Editing a minibinder against a Pseudomonas DUF3077 protein

The target is a DUF3077 domain-containing protein from Pseudomonas: MNENTELKTIGYTPFNYSADRALFRVNGGVPIQEALERASDLLHLAHRLAEDAAFEKSTDRYACAAHFLLEMSKAVIDDVVKVITPRPAAESKKQSEAQ

The starting design is a minibinder of 74 residues: DDDDDLSDDERRERNSARFIEAMYVVADIVEDRGDRRAASRLLRALALFPVEVEDPEAVEEFARIQRDLRRAAA

Folding the sequences together gives this model.
């Protein structure tokens, strides 16, 4: 087996919905290791903001910012999960050829 | 309720403004704390999320956030 194909984001994972349609999406074609590192960065920041909100009362903006960072990170992870999740043989063949 | 009568364009502008405001809040916190690594992490992560080019005001504001983060990461 000589296929050394790097797995990459699909780019159709939406977030930040408006009227049942997303306004933003994860960028496609990003190596999944890099994408996961960026998701980890977003989670790190969201975690710190959530901690700040817990210790500083009446700071709803910290919680709001953490909410958006979590949504962004979740969208990246959901995109990666789609890439690595096994699919029916017909779909797997199509996806392998498209890469 | 006035929010129920928003057009699709008005919802897009509101949601873009909310996203940009949230990113300003995060950038402001990172800059205020002098946390260069957090600024660098956020800056790199933002490259994963293209903004729709049909909204030039949102594109300009997003670019402004990125410039602030570059300064904070230096």
């Amino acid at each position: 087996m000589n296929e050394n194909t790097e797995l990459k984001t699909i780019g159709y994972t939406p977030f930040n919905y408006s009227a049942d349609r997303a306004l933003f999406r994860v960028n496609g074609g990003v190596p999944i290791q890099e994408a996961l590192e960026r998701a980890s960065d977003l989670l790190h920041l969201a975690h710190r903001l959530a901690e700040d909100a817990a210790f500083e009362k009446s700071t709803d903006r910290y919680a709001c910012a953490a909410h958006f960072l979590l949504e962004m990170s979740k969208a990246v992870i959901d995109d990666v999960v789609k890439v690595i999740t096994p699919r029916p043989a017909a779909e797997s063949k199509k996806q392998s050829e498209a890469q | 309720d006035d929010d129920d009568d928003l057009s699709d364009d008005e919802r897009r502008e509101r949601n873009s403004a909310r996203f940009i405001e949230a990113m300003y809040v995060v950038a402001d916190i990172v800059e205020d704390r002098g946390d260069r690594r957090a600024a660098s992490r956020l800056l790199r992560a933002l490259a994963l999320f293209p903004v729709e080019v049909e909204d030039p005001e949102a594109v300009e504001e997003f670019a402004r956030i990125q410039r602030d983060l570059r300064r904070a990461a230096a």

The site on the target has a hydrophobic middle, formed by the helical residues Leu42, Leu45, Leu49, Phe68, Leu69, Met72 and Val76. Charged residues border it, including Arg38, Asp41, Arg48, Asp52 and Arg61, and a stretch of loop and strand runs alongside from Phe15 to Asn27. The binder covers this surface with its first two helices and a short strand. Every structure and effect described here comes from computational prediction, not measurement.

Trial 1 combines R11V in the binder's first helix with E52I in the loop after its strand, and comes out level with the starting design in the prediction. Arg11 only grazes target Ser18 and Ala19, and valine makes no lasting contact. Ile52 rests against target Leu23 and Phe24, where glutamate merely brushed Leu23. The added hydrophobic contact brings no net gain, and neither edit is kept.

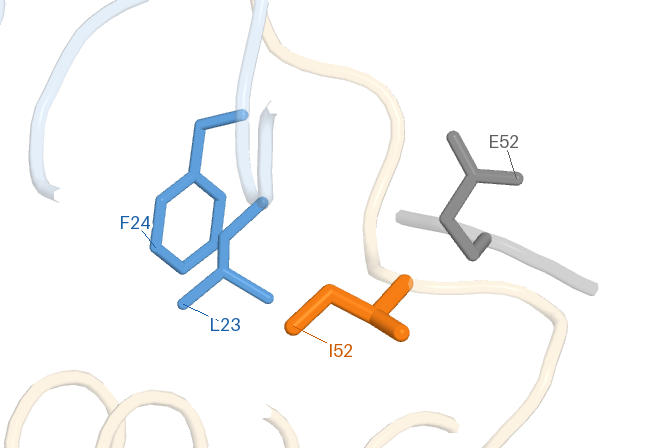
E52I beside target Leu23 and Phe24, with the old side chain in gray, the new one in orange and target residues in blue. Here and below, any dashes link polar atoms that lie close in one sampled model; the text follows the consensus of the predictions, so the two can differ.

Trial 2, V25T in the first helix with A45L in the second, falls far behind. Binder Val25 normally lies against target Arg61, and Ala45 against target Arg38 and Leu42. The variant cannot be placed reliably on the target. Leucine may be too large for the alanine's space, or threonine too polar for its site, but the two effects cannot be separated.

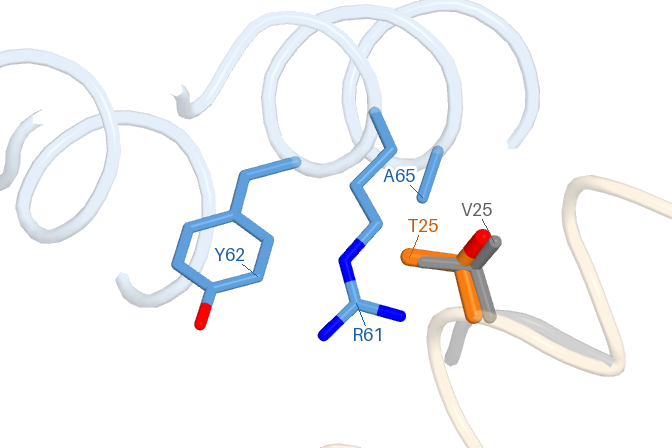
V25T with target Arg61, Tyr62 and Ala65.

Trial 3, A58V in the third helix, comes out ahead in the prediction. Neither side chain makes steady contact with the target, so direct packing does not explain the gain. A salt bridge appears between binder Glu21 and target Arg61, and valine may act indirectly, through the binder's own fold. This becomes the best design so far, and A58V is carried forward.

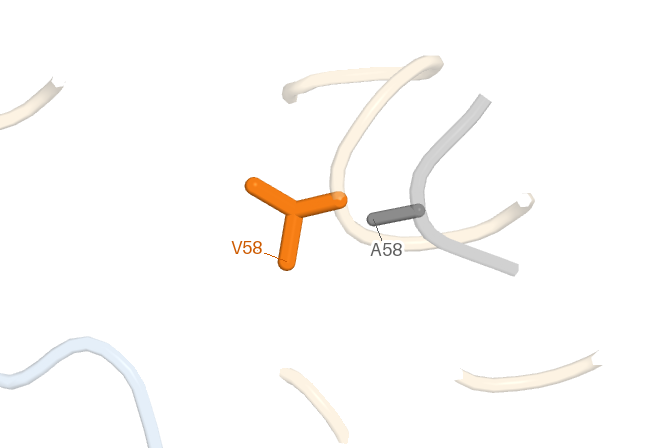
A58V, with no target residue close enough to be drawn.

Trial 4 makes F19S in the first helix and falls behind the best design so far. Phe19 fits against target Phe24, Phe68 and Met72, whereas serine offers a hydrogen bond to target Asn16. Binder Arg18 also loses its contact with target Phe68. A small polar group probably cannot replace a ring that fills this hydrophobic cluster.

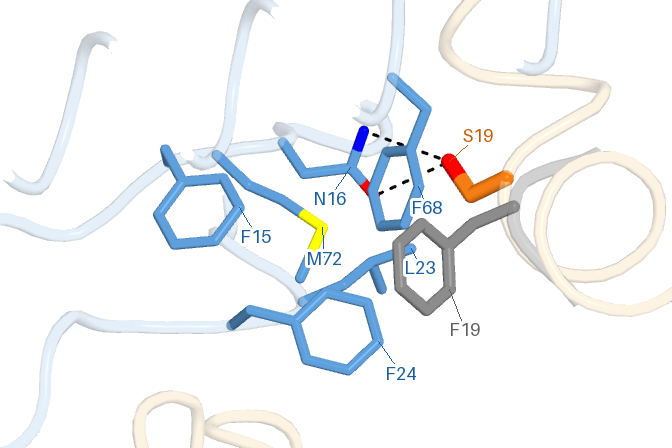
F19S among target Asn16, Phe24, Phe68 and Met72.

With E21G and L48K, trial 5 ends far behind. Glu21, in the first helix, supplied the salt bridge to target Arg61. Leu48, at the end of the second, touched target Val30 and Arg38 and shared a backbone hydrogen bond with target Asn27. No dependable arrangement emerges for the variant. Glycine may loosen the helix, and lysine may be repelled by target Arg38.

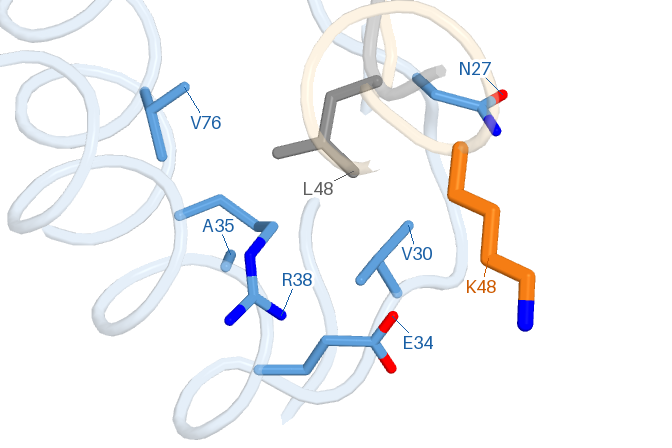
L48K, laid onto the earlier design's pose, near target Asn27, Val30 and Arg38.

Trial 6 pairs R12K with L42N and also comes out far behind. Binder Arg12, in the first helix, lay against target Leu23, and binder Leu42, in the second, against target Leu45. The new contacts are too uncertain to read. Since lysine preserves the charge, the likelier culprit is the polar asparagine facing a hydrophobic surface, though neither edit is tested alone.

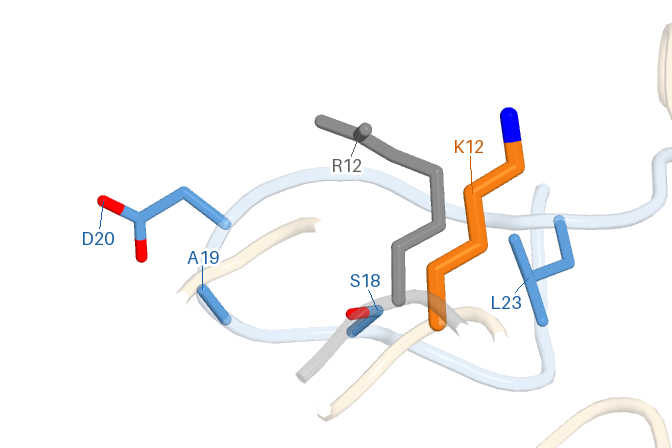
R12K near target Ser18, Ala19, Asp20 and Leu23.

Trial 7, R12N alone, leaves the prediction about where it was. Asparagine retains the contact with target Leu23 and adds a hydrogen bond to target Ser18, while the binder's Glu21 salt bridge disappears. Position 12 apparently does not need a positive charge. The edit is not kept.

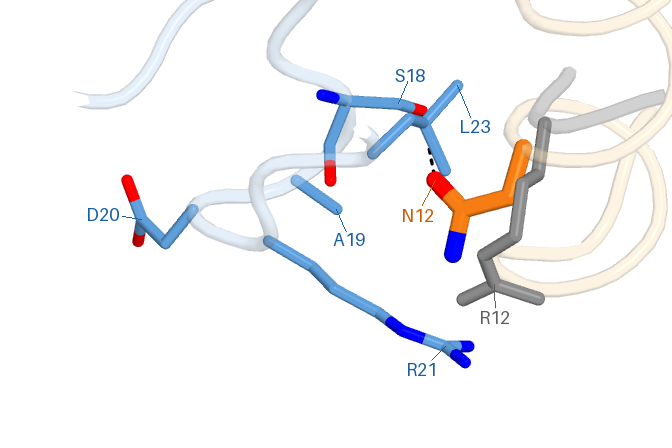
R12N near target Ser18, Arg21 and Leu23.

Trial 8 makes D35E in the loop between the first two helices and finishes level. Both acids form a salt bridge with target Arg48, which suggests that this pairing tolerates either length. The binder's Glu21 salt bridge is again lost without evident cost, and Asp35 stays.

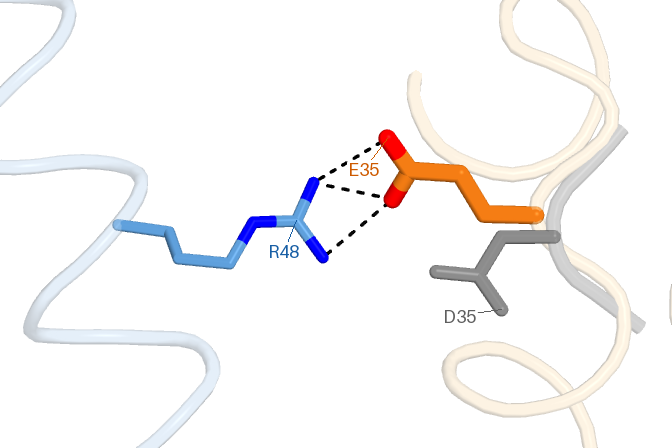
D35E opposite target Arg48.

In trial 9, F19V and E52F together come out behind. Val19 still reaches target Phe24 and Phe68 but loses Met72. In the best design so far, Glu52 lies along target Leu23 to Arg25, with a backbone hydrogen bond to Leu23 and a salt bridge to Arg25. Phenylalanine keeps the backbone bond and extends the packing to target Ala22, but gives up the charge pair. Either loss could account for the result.

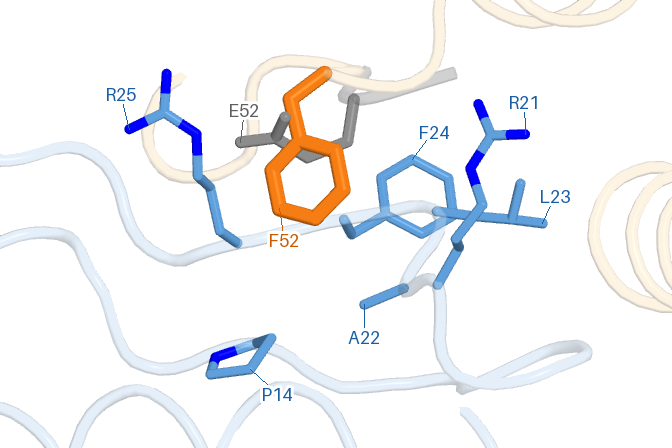
E52F along target Ala22, Leu23, Phe24 and Arg25.

Trial 10, R33Y in the first helix with L46I in the second, also trails in the prediction. Arg33 forms a salt bridge with target Asp52, despite sitting near the like charge of target Arg48. Tyrosine leans on that arginine instead, while Ile46 makes firmer contact with target Met72 than leucine did. The lost salt bridge may outweigh the new packing, or the beta-branched isoleucine may suit the helix less well.

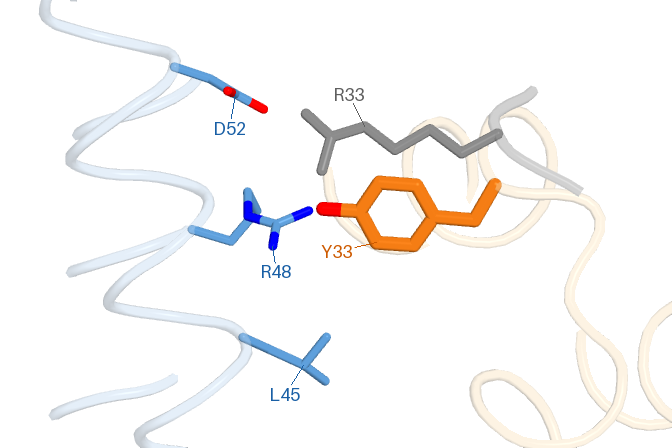
R33Y with target Leu45, Arg48 and Asp52.

Trial 11, F49W in the binder's strand, falls behind. Phe49 sits among target Phe15, Leu42, Met72 and Val76. Tryptophan gains target Val26 but loses Leu42 and Met72, and the backbone bond between binder Glu52 and target Leu23 disappears. The larger ring seems to fit the pocket poorly and to disturb the chain beyond it.

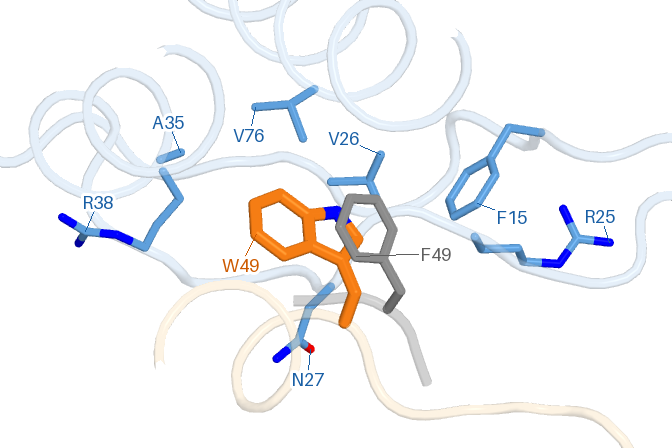
F49W with target Phe15, Val26 and Val76.

For trial 12, P50G in the strand, the prediction is essentially unchanged. Proline rests on target Asn27 but has no backbone NH to donate. Glycine forms a backbone hydrogen bond with target Arg25, and the binder's backbone from Ala47 to Gly50 gains bonds to target Asn27. Greater flexibility may offset these bonds, and the edit is not kept.

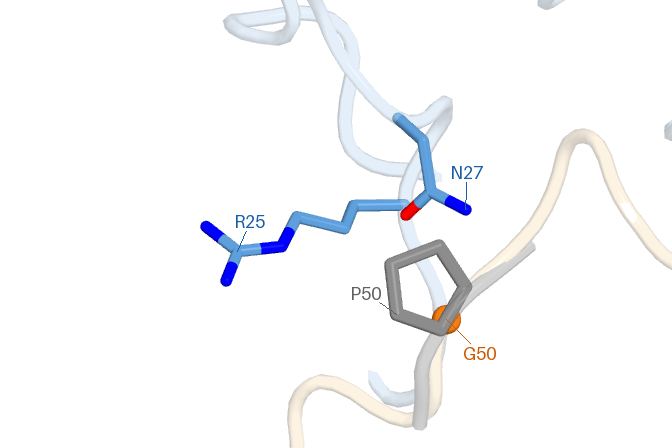
P50G beside target Arg25 and Asn27.

Trial 13 joins D35E to F49Y and comes out behind. Glu35 keeps the salt bridge to target Arg48 and made no difference alone, which points to the tyrosine. Tyr49 retains the pocket contacts of phenylalanine and adds a hydrogen bond to the backbone of target Met72. Burying its hydroxyl probably costs more than that bond returns.

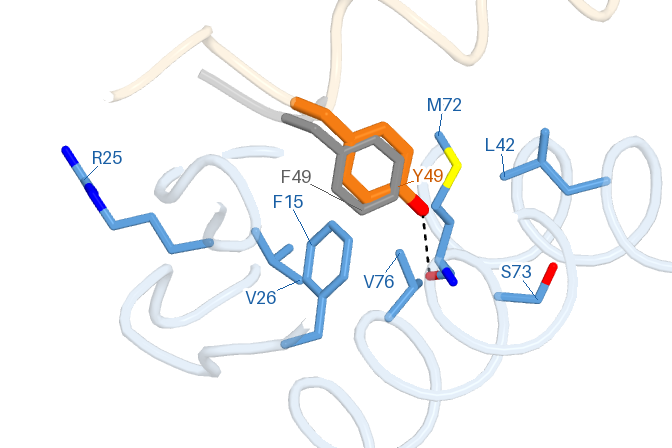
F49Y among target Phe15, Leu42, Met72 and Val76.

Trial 14 makes V25F and V30Y, both in the first helix, and moves far ahead in the prediction. Phe25 meets the same target residues as valine, Arg61 and Tyr62, but a ring offers them a broader face. Tyr30 lightly brushes target Leu45 and Leu49, where valine had no steady contact. Elsewhere, binder Val26 gains target Leu49, binder Arg41 trades its salt bridge with target Asp41 for a hydrogen bond to target His44, and the Glu21 salt bridge is lost. Fuller coverage of the target's helices is a plausible cause, though the credit cannot be divided. Both edits join A58V in the best design so far.

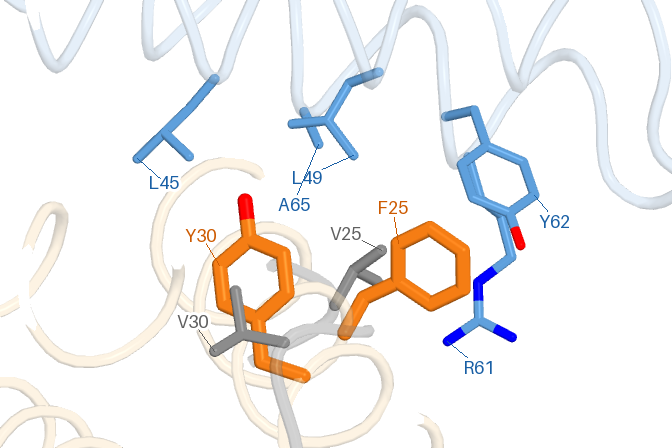
V25F and V30Y with target Leu45, Leu49, Arg61 and Tyr62.

Trial 15, R12F with L48V, draws level with this new design. Phe12 lies on target Arg21, Ala22 and Leu23 and removes a positive charge near Arg21, which now pairs with binder Asp9. Val48 keeps the backbone bond to target Asn27 and the contact with Arg38, but no longer reaches target Val30. A gain and a loss may cancel, or both edits may be neutral. The pair is not kept.

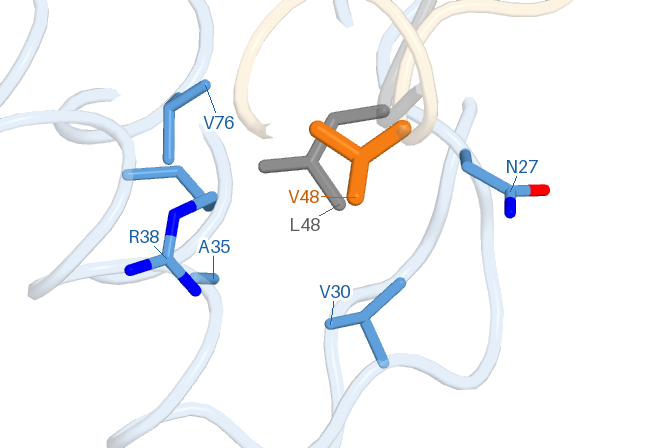
L48V near target Asn27, Val30 and Arg38.

Trial 16 combines R41K with F49L and comes out neither ahead nor behind. Lys41, in the second helix, loses arginine's contacts with target His44 but forms a salt bridge with target Asp41. Leu49 holds on to target Phe15, Val26 and Met72 while losing target Leu42 and Val76. At least in this pairing, the pocket seems to accept a smaller nonpolar side chain. Neither edit is carried forward.

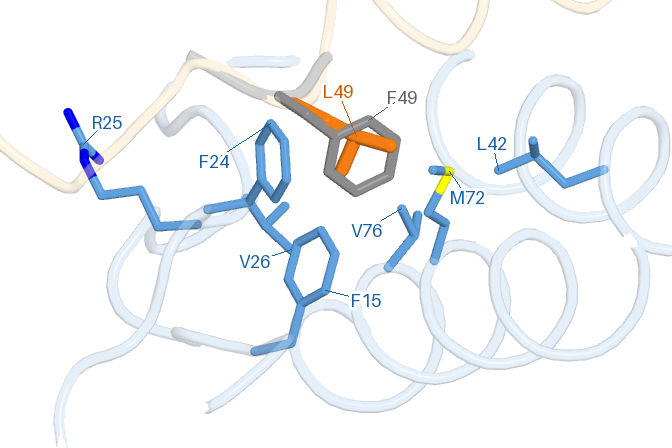
F49L among target Phe15, Val26, Leu42, Met72 and Val76.

Trial 17, F25V with E52P, drops far behind. Val25 touches target Arg61 but no longer Tyr62. Pro52 still lies against target Leu23 and Phe24, but it lacks both an NH and a charge, and loses the backbone bond to target Leu23 and the salt bridge to Arg25. Both changes could be harmful, so the result does not isolate the value of Phe25.

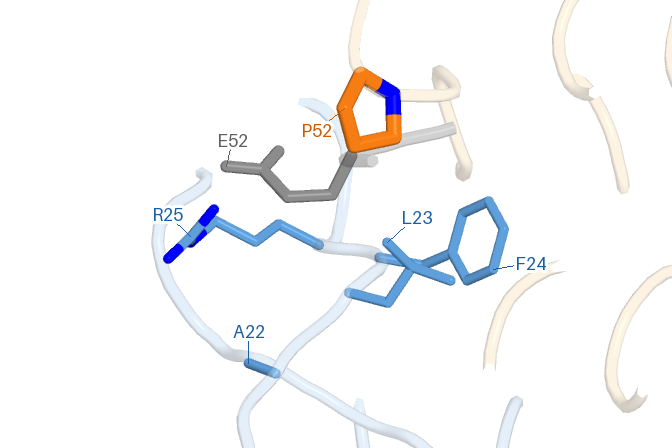
E52P along target Ala22, Leu23, Phe24 and Arg25.

Trial 18 brings R12F and P50G together and comes out ahead in the prediction. Phe12 spreads over target Ser18, Arg21, Ala22 and Leu23, and with the like charge of binder Arg12 gone, binder Asp9 again pairs with target Arg21. Gly50 replaces proline's packing with backbone hydrogen bonds to target Arg25 and Asn27. Each edit appeared earlier in a level trial, in different company, so the gain may depend on their combination or on the surrounding sequence. Both are kept.

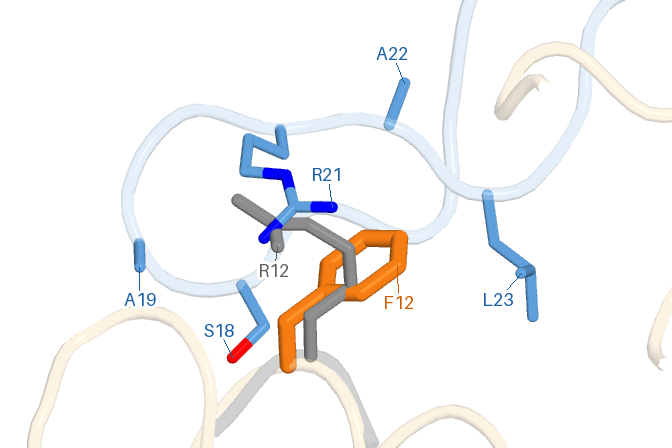
R12F with target Ser18, Ala19, Arg21, Ala22 and Leu23.

The best design overall carries R12F, V25F, V30Y, P50G and A58V. It comes out far ahead of the start in the prediction, and its interface is modelled with confidence.

Its sequence is: DDDDDLSDDERFERNSARFIEAMYFVADIYEDRGDRRAASRLLRALALFGVEVEDPEVVEEFARIQRDLRRAAA

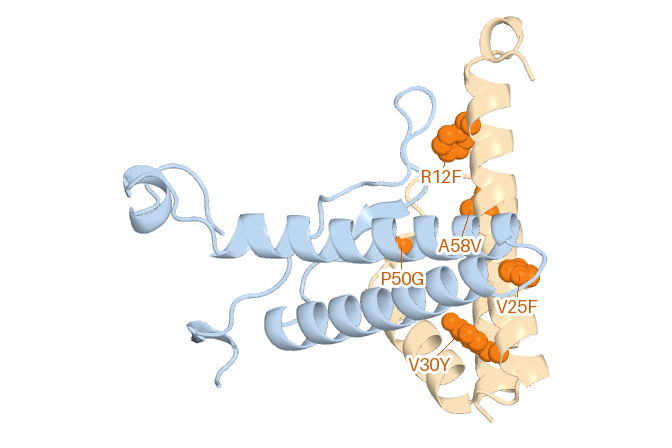
The whole final complex, with the target in pale blue, the binder in pale orange and the side chains that differ from the start as orange spheres.

Against this target, the predictions favor well-fitted hydrophobic side chains in the middle of the interface. Binder position 19 is best served by phenylalanine against target Phe24, Phe68 and Met72. Position 49 suits phenylalanine, and perhaps leucine, in the pocket around target Phe15 and Met72. Aromatic residues at binder positions 25 and 30 are favored as a pair, as are Phe12 on the target's loop and Gly50 along its strand. At the edges, the best design retains binder Arg33 opposite target Asp52, an acid at 35 opposite target Arg48, and Glu52, which bonds to target Leu23 and Arg25.

The predictions disfavor a small polar residue at binder position 19, and tryptophan or tyrosine at 49. Paired edits suggest, less certainly, keeping position 45 small, positions 42 and 48 hydrophobic, glycine out of position 21 and proline out of 52. Across these trials, an extra hydrogen bond is not enough to improve predicted binding, least of all when it puts a polar group into the hydrophobic middle of the site.